# Fitting a minibinder to the helices of oxysterol-binding protein-related protein 9-like

A helical surface that mixes greasy and charged side chains poses a double problem. A binder must cover the leucines, methionines and isoleucines while leaving the nearby arginines and glutamates either paired or in contact with water. The target here, a sequence from oxysterol-binding protein-related protein 9-like of Endopterygota (possibly a single domain), presented such a surface.

Target sequence: MPAPRHRHGDLERRISEADAYLQIMIDLVSKMSTRVSELADPHEKSKGQVILDHSNAMLDNIKHSIVLLQIAKVLNAVYFIAYNTTVLTV

The starting design was a 66-residue minibinder with two helices: MKQTMKEEVDNAKKRAEKIKKKSPRPPPPPGGGIDGFVDEIEENIDKQVDQLLKTQLKFVEIVGPD

Modelled complex:
């Protein structure tokens, strides 16, 4: 069972970075949504809506990946506790 | 004239790259475990960010001029 090293602090930083990415992408998708609502031509509006739907799906994927990073942080912490508990009981 | 959607995409790309410069990522190590899991998640985030930026540029290309 490999000992976790600087992983806990590193994961907090990586989660913070991923959240910053998410916020940037939320802002961009919000601006896209506004631009689609302003389109007058139904053909362009339909095309824009398809792209907006794809963008929202990708945004959801980023959100899901951030949840997975938070799970990894919990697993790393549990692993660290289990490792230290085993060492201490010997 | 006024700020285009392409300018918004370029600004978002610059903001995202500023984050990457602050914390450059080493090559992923071989194997699995928690390190492999984290590396796979981050690779997926990078792919989704890149795909979203490409999708927004496609929006500009399809509807942006008019």
């Amino acid at each position: 069972m490999p000992a976790p090293r600087h992983r806990h602090g590193d994961l907090e930083r990586r989660i913070s970075e991923a959240d910053a990415y998410l916020q940037i992408m939320i802002d961009l998708v919000s601006k896209m949504s506004t631009r689609v609502s302003e389109l007058a031509d139904p053909h362009e509006k339909s095309k824009g809506q398809v792209i907006l739907d794809h963008s929202n799906a990708m945004l959801d994927n980023i959100k899901h990946s951030i949840v997975l990073l938070q799970i990894a942080k919990v697993l790393n912490a549990v692993y660290f506790i289990a490792y230290n508990t085993t060492v201490l009981t010997v | 004239m006024k700020q285009t959607m392409k300018e918004e995409v370029d600004n978002a790309k610059k903001r995202a790259e500023k984050i990457k410069k602050k914390s450059p990522r080493p090559p992923p190590p071989p194997g699995g475990g928690i390190d492999g899991f984290v590396d796979e998640i981050e690779e997926n985030i990078d792919k989704q960010v890149d795909q979203l930026l490409k999708t927004q540029l496609k929006f500009v290309e399809i509807v942006g001029p008019d």

Each round applied one or two edits to the current lead, meaning the best design up to that point. All structures and binding outcomes described here were computed, and none was measured.

## Round 1: V9D

V9D was predicted to be damaging, so the starting design remained the current lead. In the binder's first helix, valine and aspartate alike only grazed target L28. Elsewhere, binder V63 gained contact with target R35, while binder Q56 lost its hydrogen bond to target S55. A carboxylate may be poorly suited to the neighbourhood of a leucine, and aspartate also tends to destabilize helices.

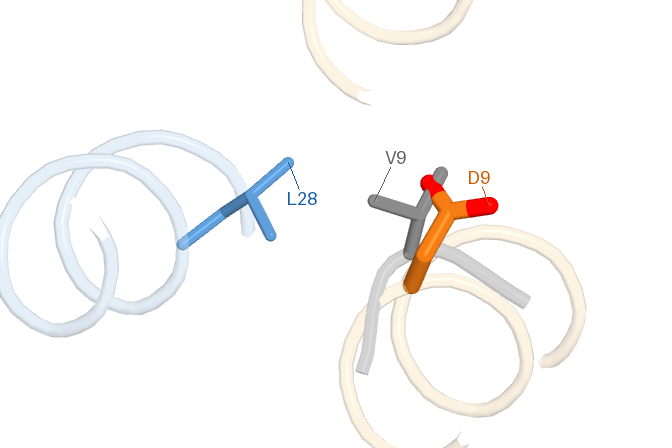
V9D beside target L28, with the old side chain in gray, the new one in orange and the target's residues in blue. The close-ups each come from a single predicted structure, whose polar contacts are dashed; the description keeps to bonds found in a majority of the models.

## Round 2: V9I/A12F

The pair V9I/A12F was predicted to be tolerated, but brought no gain and was set aside. Both edits lay in the first helix. Binder I9 still only brushed target L28, whereas F12 settled against target I24, M25 and L28, which alanine had hardly reached. Other contacts shifted, and the losses included the salt bridge from binder D39 to target R14. These may have offset the added hydrophobic coverage.

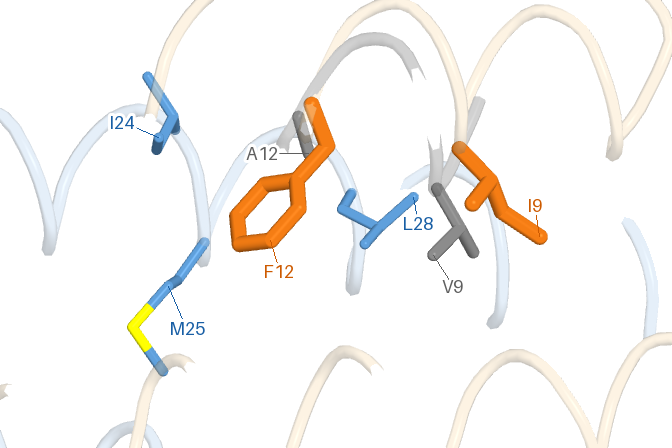
V9I and A12F with target I24, M25 and L28.

## Round 3: P65E

P65E was predicted to be advantageous and entered the current lead. Proline, in the binder's C-terminal tail, had made no lasting contact with the target. Glutamate formed a salt bridge with target R35. Because this edit came alone, the gain belonged to it, most plausibly through the new charge pair.

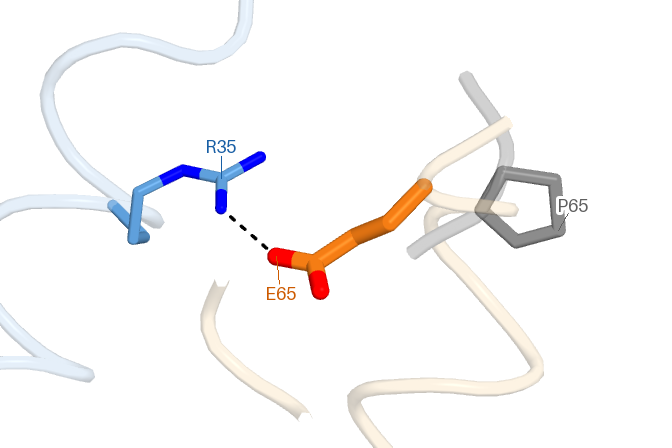
P65E and target R35.

## Round 4: Q56S/I62V

Together, Q56S/I62V were predicted to be advantageous, and both were carried forward. In the second helix, binder Q56 had touched target L28 and M32 and hydrogen-bonded to target S55, whereas serine kept only the L28 contact. Binder V62 lay against target K47 and I51, as isoleucine had, and binder M5 lost contact with target L28. The contacts did not explain the gain, and neither edit could be credited alone.

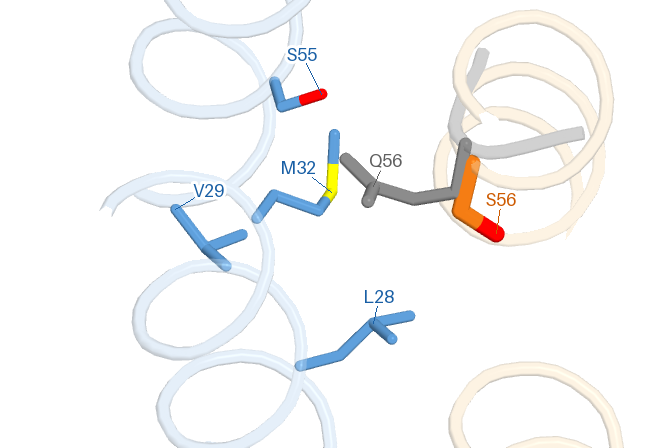
Q56S among target L28, V29, M32 and S55.

## Round 5: M5I/V38N

M5I/V38N was predicted to be damaging and was dropped. Binder I5 preserved methionine's contacts with target K31 and M32. Near the start of the second helix, binder V38 had rested on target L11 and R14, but asparagine met target L69 instead, and neighbouring binder F37 lost target L68 and A72. A polar amide in this largely nonpolar patch seemed the likelier cause, although the edits were not separated.

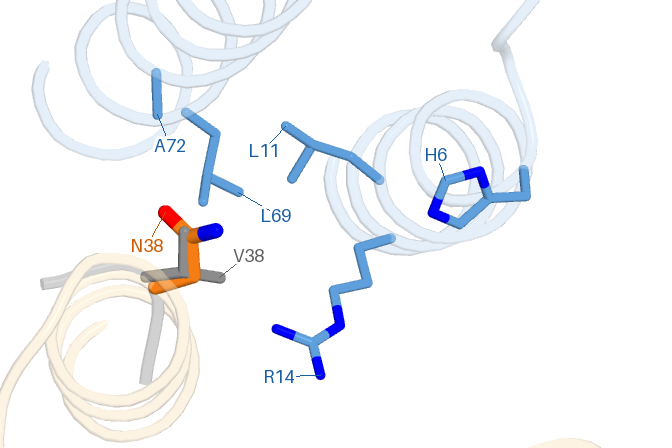
V38N with target L11, R14, L69 and A72.

## Round 6: D46E/L52Y

The current lead stayed in place after D46E/L52Y, which was predicted to be damaging. Binder position 46 scarcely reached target Y21 with either acid. In the second helix, Y52 kept leucine's contacts with target M25, V29 and M58, added target L28 and S55, and hydrogen-bonded to the target backbone at M25 and V29.

However, binder V49 and L53 both lost target M25, and binder Q48 traded its hydrogen bond to target N61 for one to the backbone of target I62. The larger ring may have gained its contacts at its neighbours' expense.

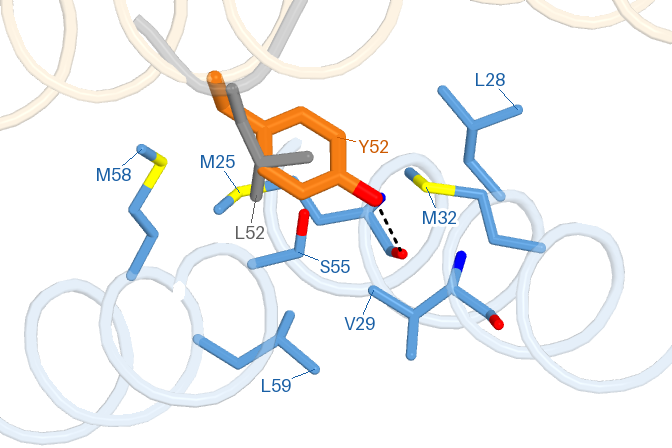
L52Y amid target M25, L28, V29, S55 and M58.

## Round 7: S23R/K58P

S23R/K58P was predicted to be neutral and was not kept. In the binder's connecting loop, R23 replaced serine's hydrogen bond to target E17 with a salt bridge. Binder position 58 stayed at the fringe of target I51. Contacts elsewhere were both gained and lost. Proline usually strains a helix, so a cost there might have masked a benefit from the charge pair.

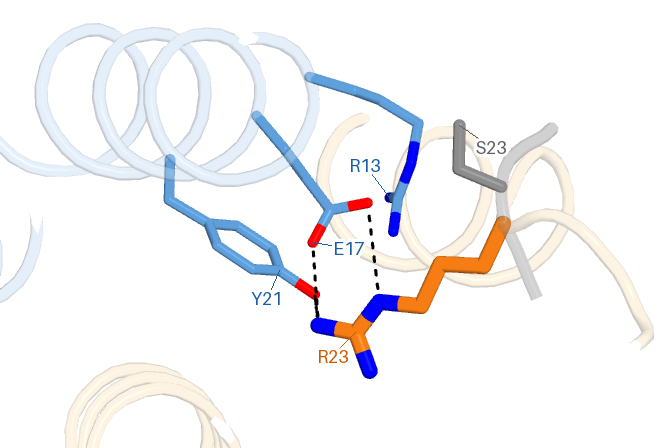
S23R near target R13, E17 and Y21.

## Round 8: E42R/G64R

The edits E42R/G64R were predicted to be tolerated, leaving the current lead unchanged. Binder E42, in the second helix, had formed a salt bridge with target R14, and arginine put a like charge there instead. In the tail, binder R64 gained a backbone hydrogen bond to target E44, and the bridge from binder E65 to target R35, which was not present in every model, reappeared. These gains may have balanced the repulsion.

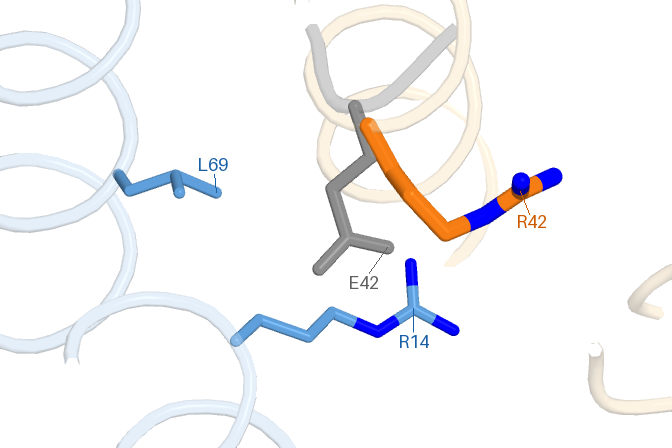
E42R with target R14 and L69.

## Round 9: P26R/E42Y

No appreciable change was predicted for P26R/E42Y, and neither edit was retained. Binder R26, in the connecting loop, formed a salt bridge with target D10 but approached the positive target R14, which proline had only skimmed. Binder Y42 gave up the salt bridge to R14, lay across target R14, E17, A18 and Y21, and hydrogen-bonded to E17. Along with round 8, this suggested that the charge pair at binder position 42 was replaceable.

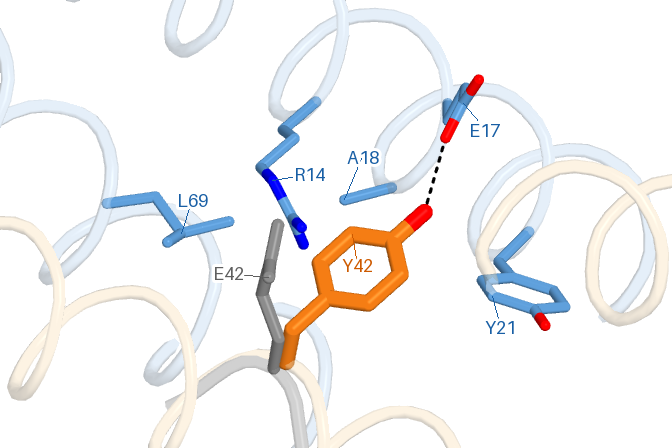
E42Y alongside target R14, E17, A18 and Y21.

## Round 10: F59E

On its own, F59E was predicted to be damaging, and it was discarded. Late in the second helix, binder F59 had covered target M32, R35, V36, G48 and I51. Glutamate kept M32 and I51 and formed a salt bridge with R35, but lost V36 and G48. The new charge pair apparently could not repay the loss of nonpolar coverage.

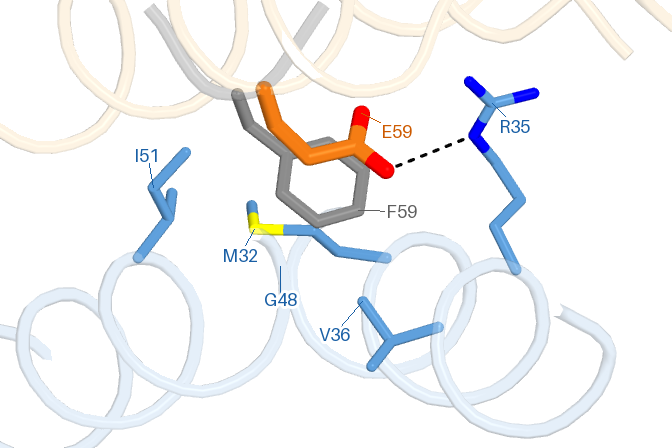
F59E facing target M32, R35, V36, G48 and I51.

## Round 11: A12L/D66S

A12L/D66S was predicted to be severely damaging and went no further. Binder A12 had touched target L28, and leucine extended this to target I24, D27 and K31, while binder I19 lost target E17. At the binder's C terminus, serine removed the salt bridge from D66 to target R35.

Bulk alone was a weak explanation, since phenylalanine at binder position 12 had been tolerated in round 2. The lost charge pair or leucine's branched shape beside charged residues may have mattered, but the paired edits left this unresolved.

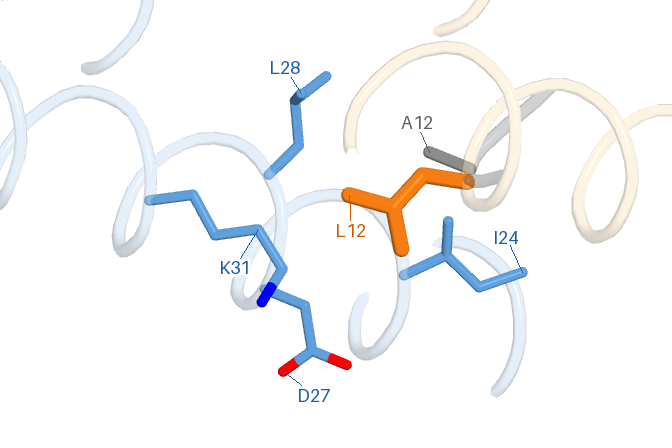
A12L with target I24, D27, L28 and K31.

## Round 12: M5F

M5F was predicted to be tolerated, without displacing the current lead. At the start of the first helix, phenylalanine kept methionine's contacts with target K31 and M32 and added target L28. Binder S56 meanwhile lost L28, so coverage of that leucine seemed merely to change hands.

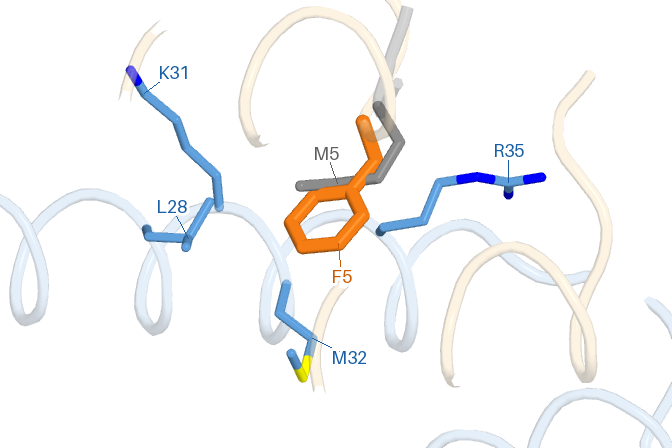
M5F beside target L28, K31, M32 and R35.

## Round 13: K2R/F59L

The combination K2R/F59L was predicted to be advantageous, and both edits joined the current lead. Near the binder's N terminus, R2 preserved lysine's salt bridge to target E38 and also leaned against target R35 despite their like charges. Binder L59 retained only target M32 and V36 from phenylalanine's footprint.

Nearby, binder L52, S56 and K58 gained contacts with target S55, M32 and I51, respectively, while binder V62 lost target I51 and binder V63 lost target L39. Unlike glutamate, leucine kept position 59 nonpolar, and its smaller size may have let the helix settle differently. Its contribution could not be separated from that of K2R.

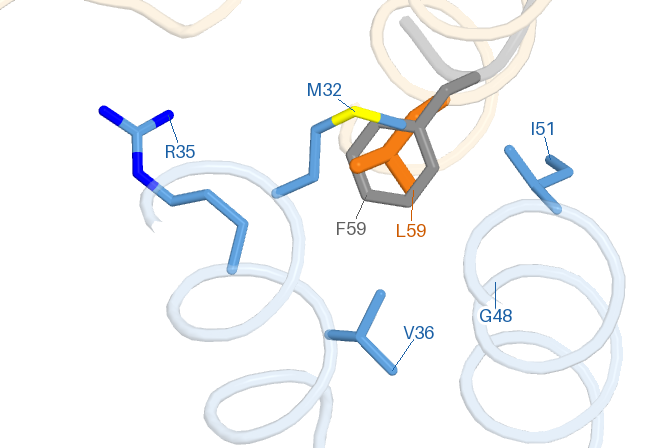
F59L facing target M32, R35, V36, G48 and I51.

## Round 14: T4N

T4N was predicted to be damaging, so threonine stayed. In the binder's N-terminal segment, T4 had only glanced against target R35, and asparagine made no stable contact. Binder R2, however, lost its salt bridge to target E38. Threonine may therefore have helped to position that arginine. A like-charge approach between binder E42 and target E17 also disappeared, evidently without making up the loss.

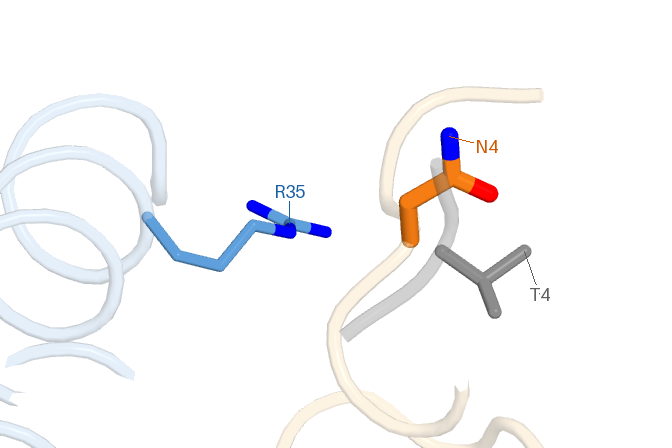
T4N near target R35.

## Round 15: A12S

A neutral outcome was predicted for A12S, and alanine was retained. Serine touched target L28 just as alanine had, and no other contacts changed. This first-helix position appeared to accept a small hydroxyl group without profiting from it.

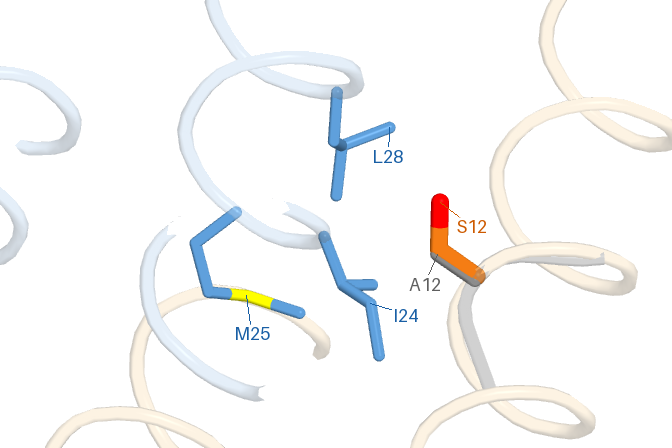
A12S with target I24, M25 and L28.

## Round 16: I41K

I41K was predicted to be tolerated, but offered no improvement and was not adopted. In the second helix, lysine kept isoleucine's contacts with target L68 and L69 and lost target S65, while binder V38 gained L69. Lysine's long hydrocarbon stem can probably stand in for a hydrophobic residue when its charged tip can reach water.

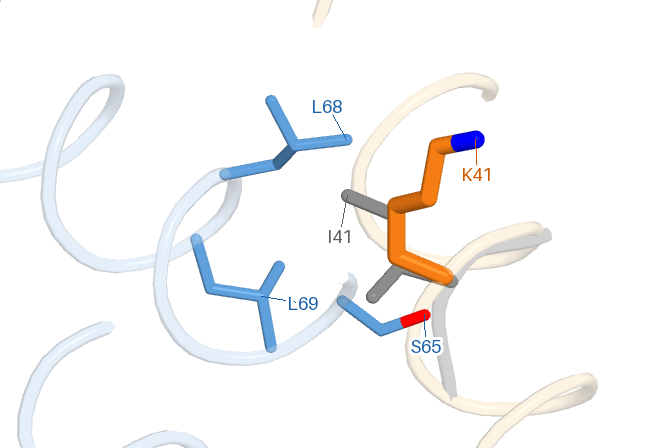
I41K beside target S65, L68 and L69.

## The final design

The best design overall came from round 13 and carried K2R/Q56S/F59L/I62V/P65E. It was predicted to be far better than the starting design, and its interface was modelled with confidence.

Final sequence: MRQTMKEEVDNAKKRAEKIKKKSPRPPPPPGGGIDGFVDEIEENIDKQVDQLLKTSLKLVEVVGED

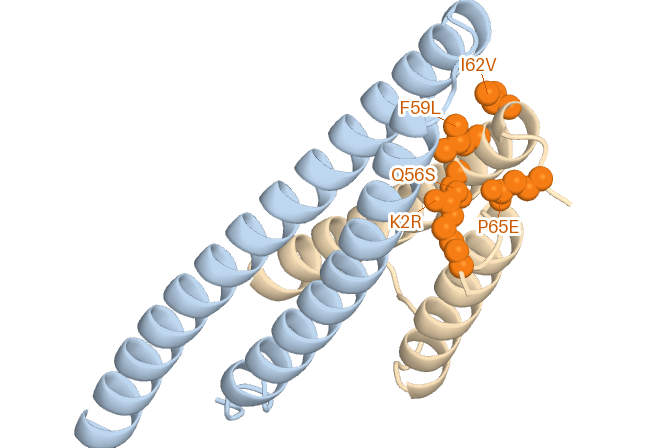
The whole final complex, with the target in pale blue, the binder in pale orange and the side chains that differ from the start as orange spheres.

## What this target wants from a binder

The predictions favored a largely nonpolar face on the binder's second helix. Binder F37 and V38 covered target L68, A72 and L11; binder V49, L52 and L53 gathered around target M25; and binder L59 met target M32 and V36. Leucine suited positions 52 and 59, and the smaller S56 and V62 were favored as a pair. The first helix added coverage through binder M5, A12, A16 and I19, where aromatic replacements at positions 5 and 12 brought no net gain.

At the binder's ends, the predictions favored complementary charges: an acid at position 65 for target R35, a base at position 2 for target E38, and possibly the retention of binder D66. Threonine was preferred to asparagine at position 4. Binder positions 41 and 42 were more permissive.

The predictions argued against acids at binder positions 9 and 59. Less certainly, because the edits came in pairs, they also disfavored asparagine at 38 and tyrosine at 52, and the combination A12L/D66S fared especially poorly. An added salt bridge or a wider footprint did not ensure a predicted gain, particularly when existing nonpolar contacts were lost in exchange.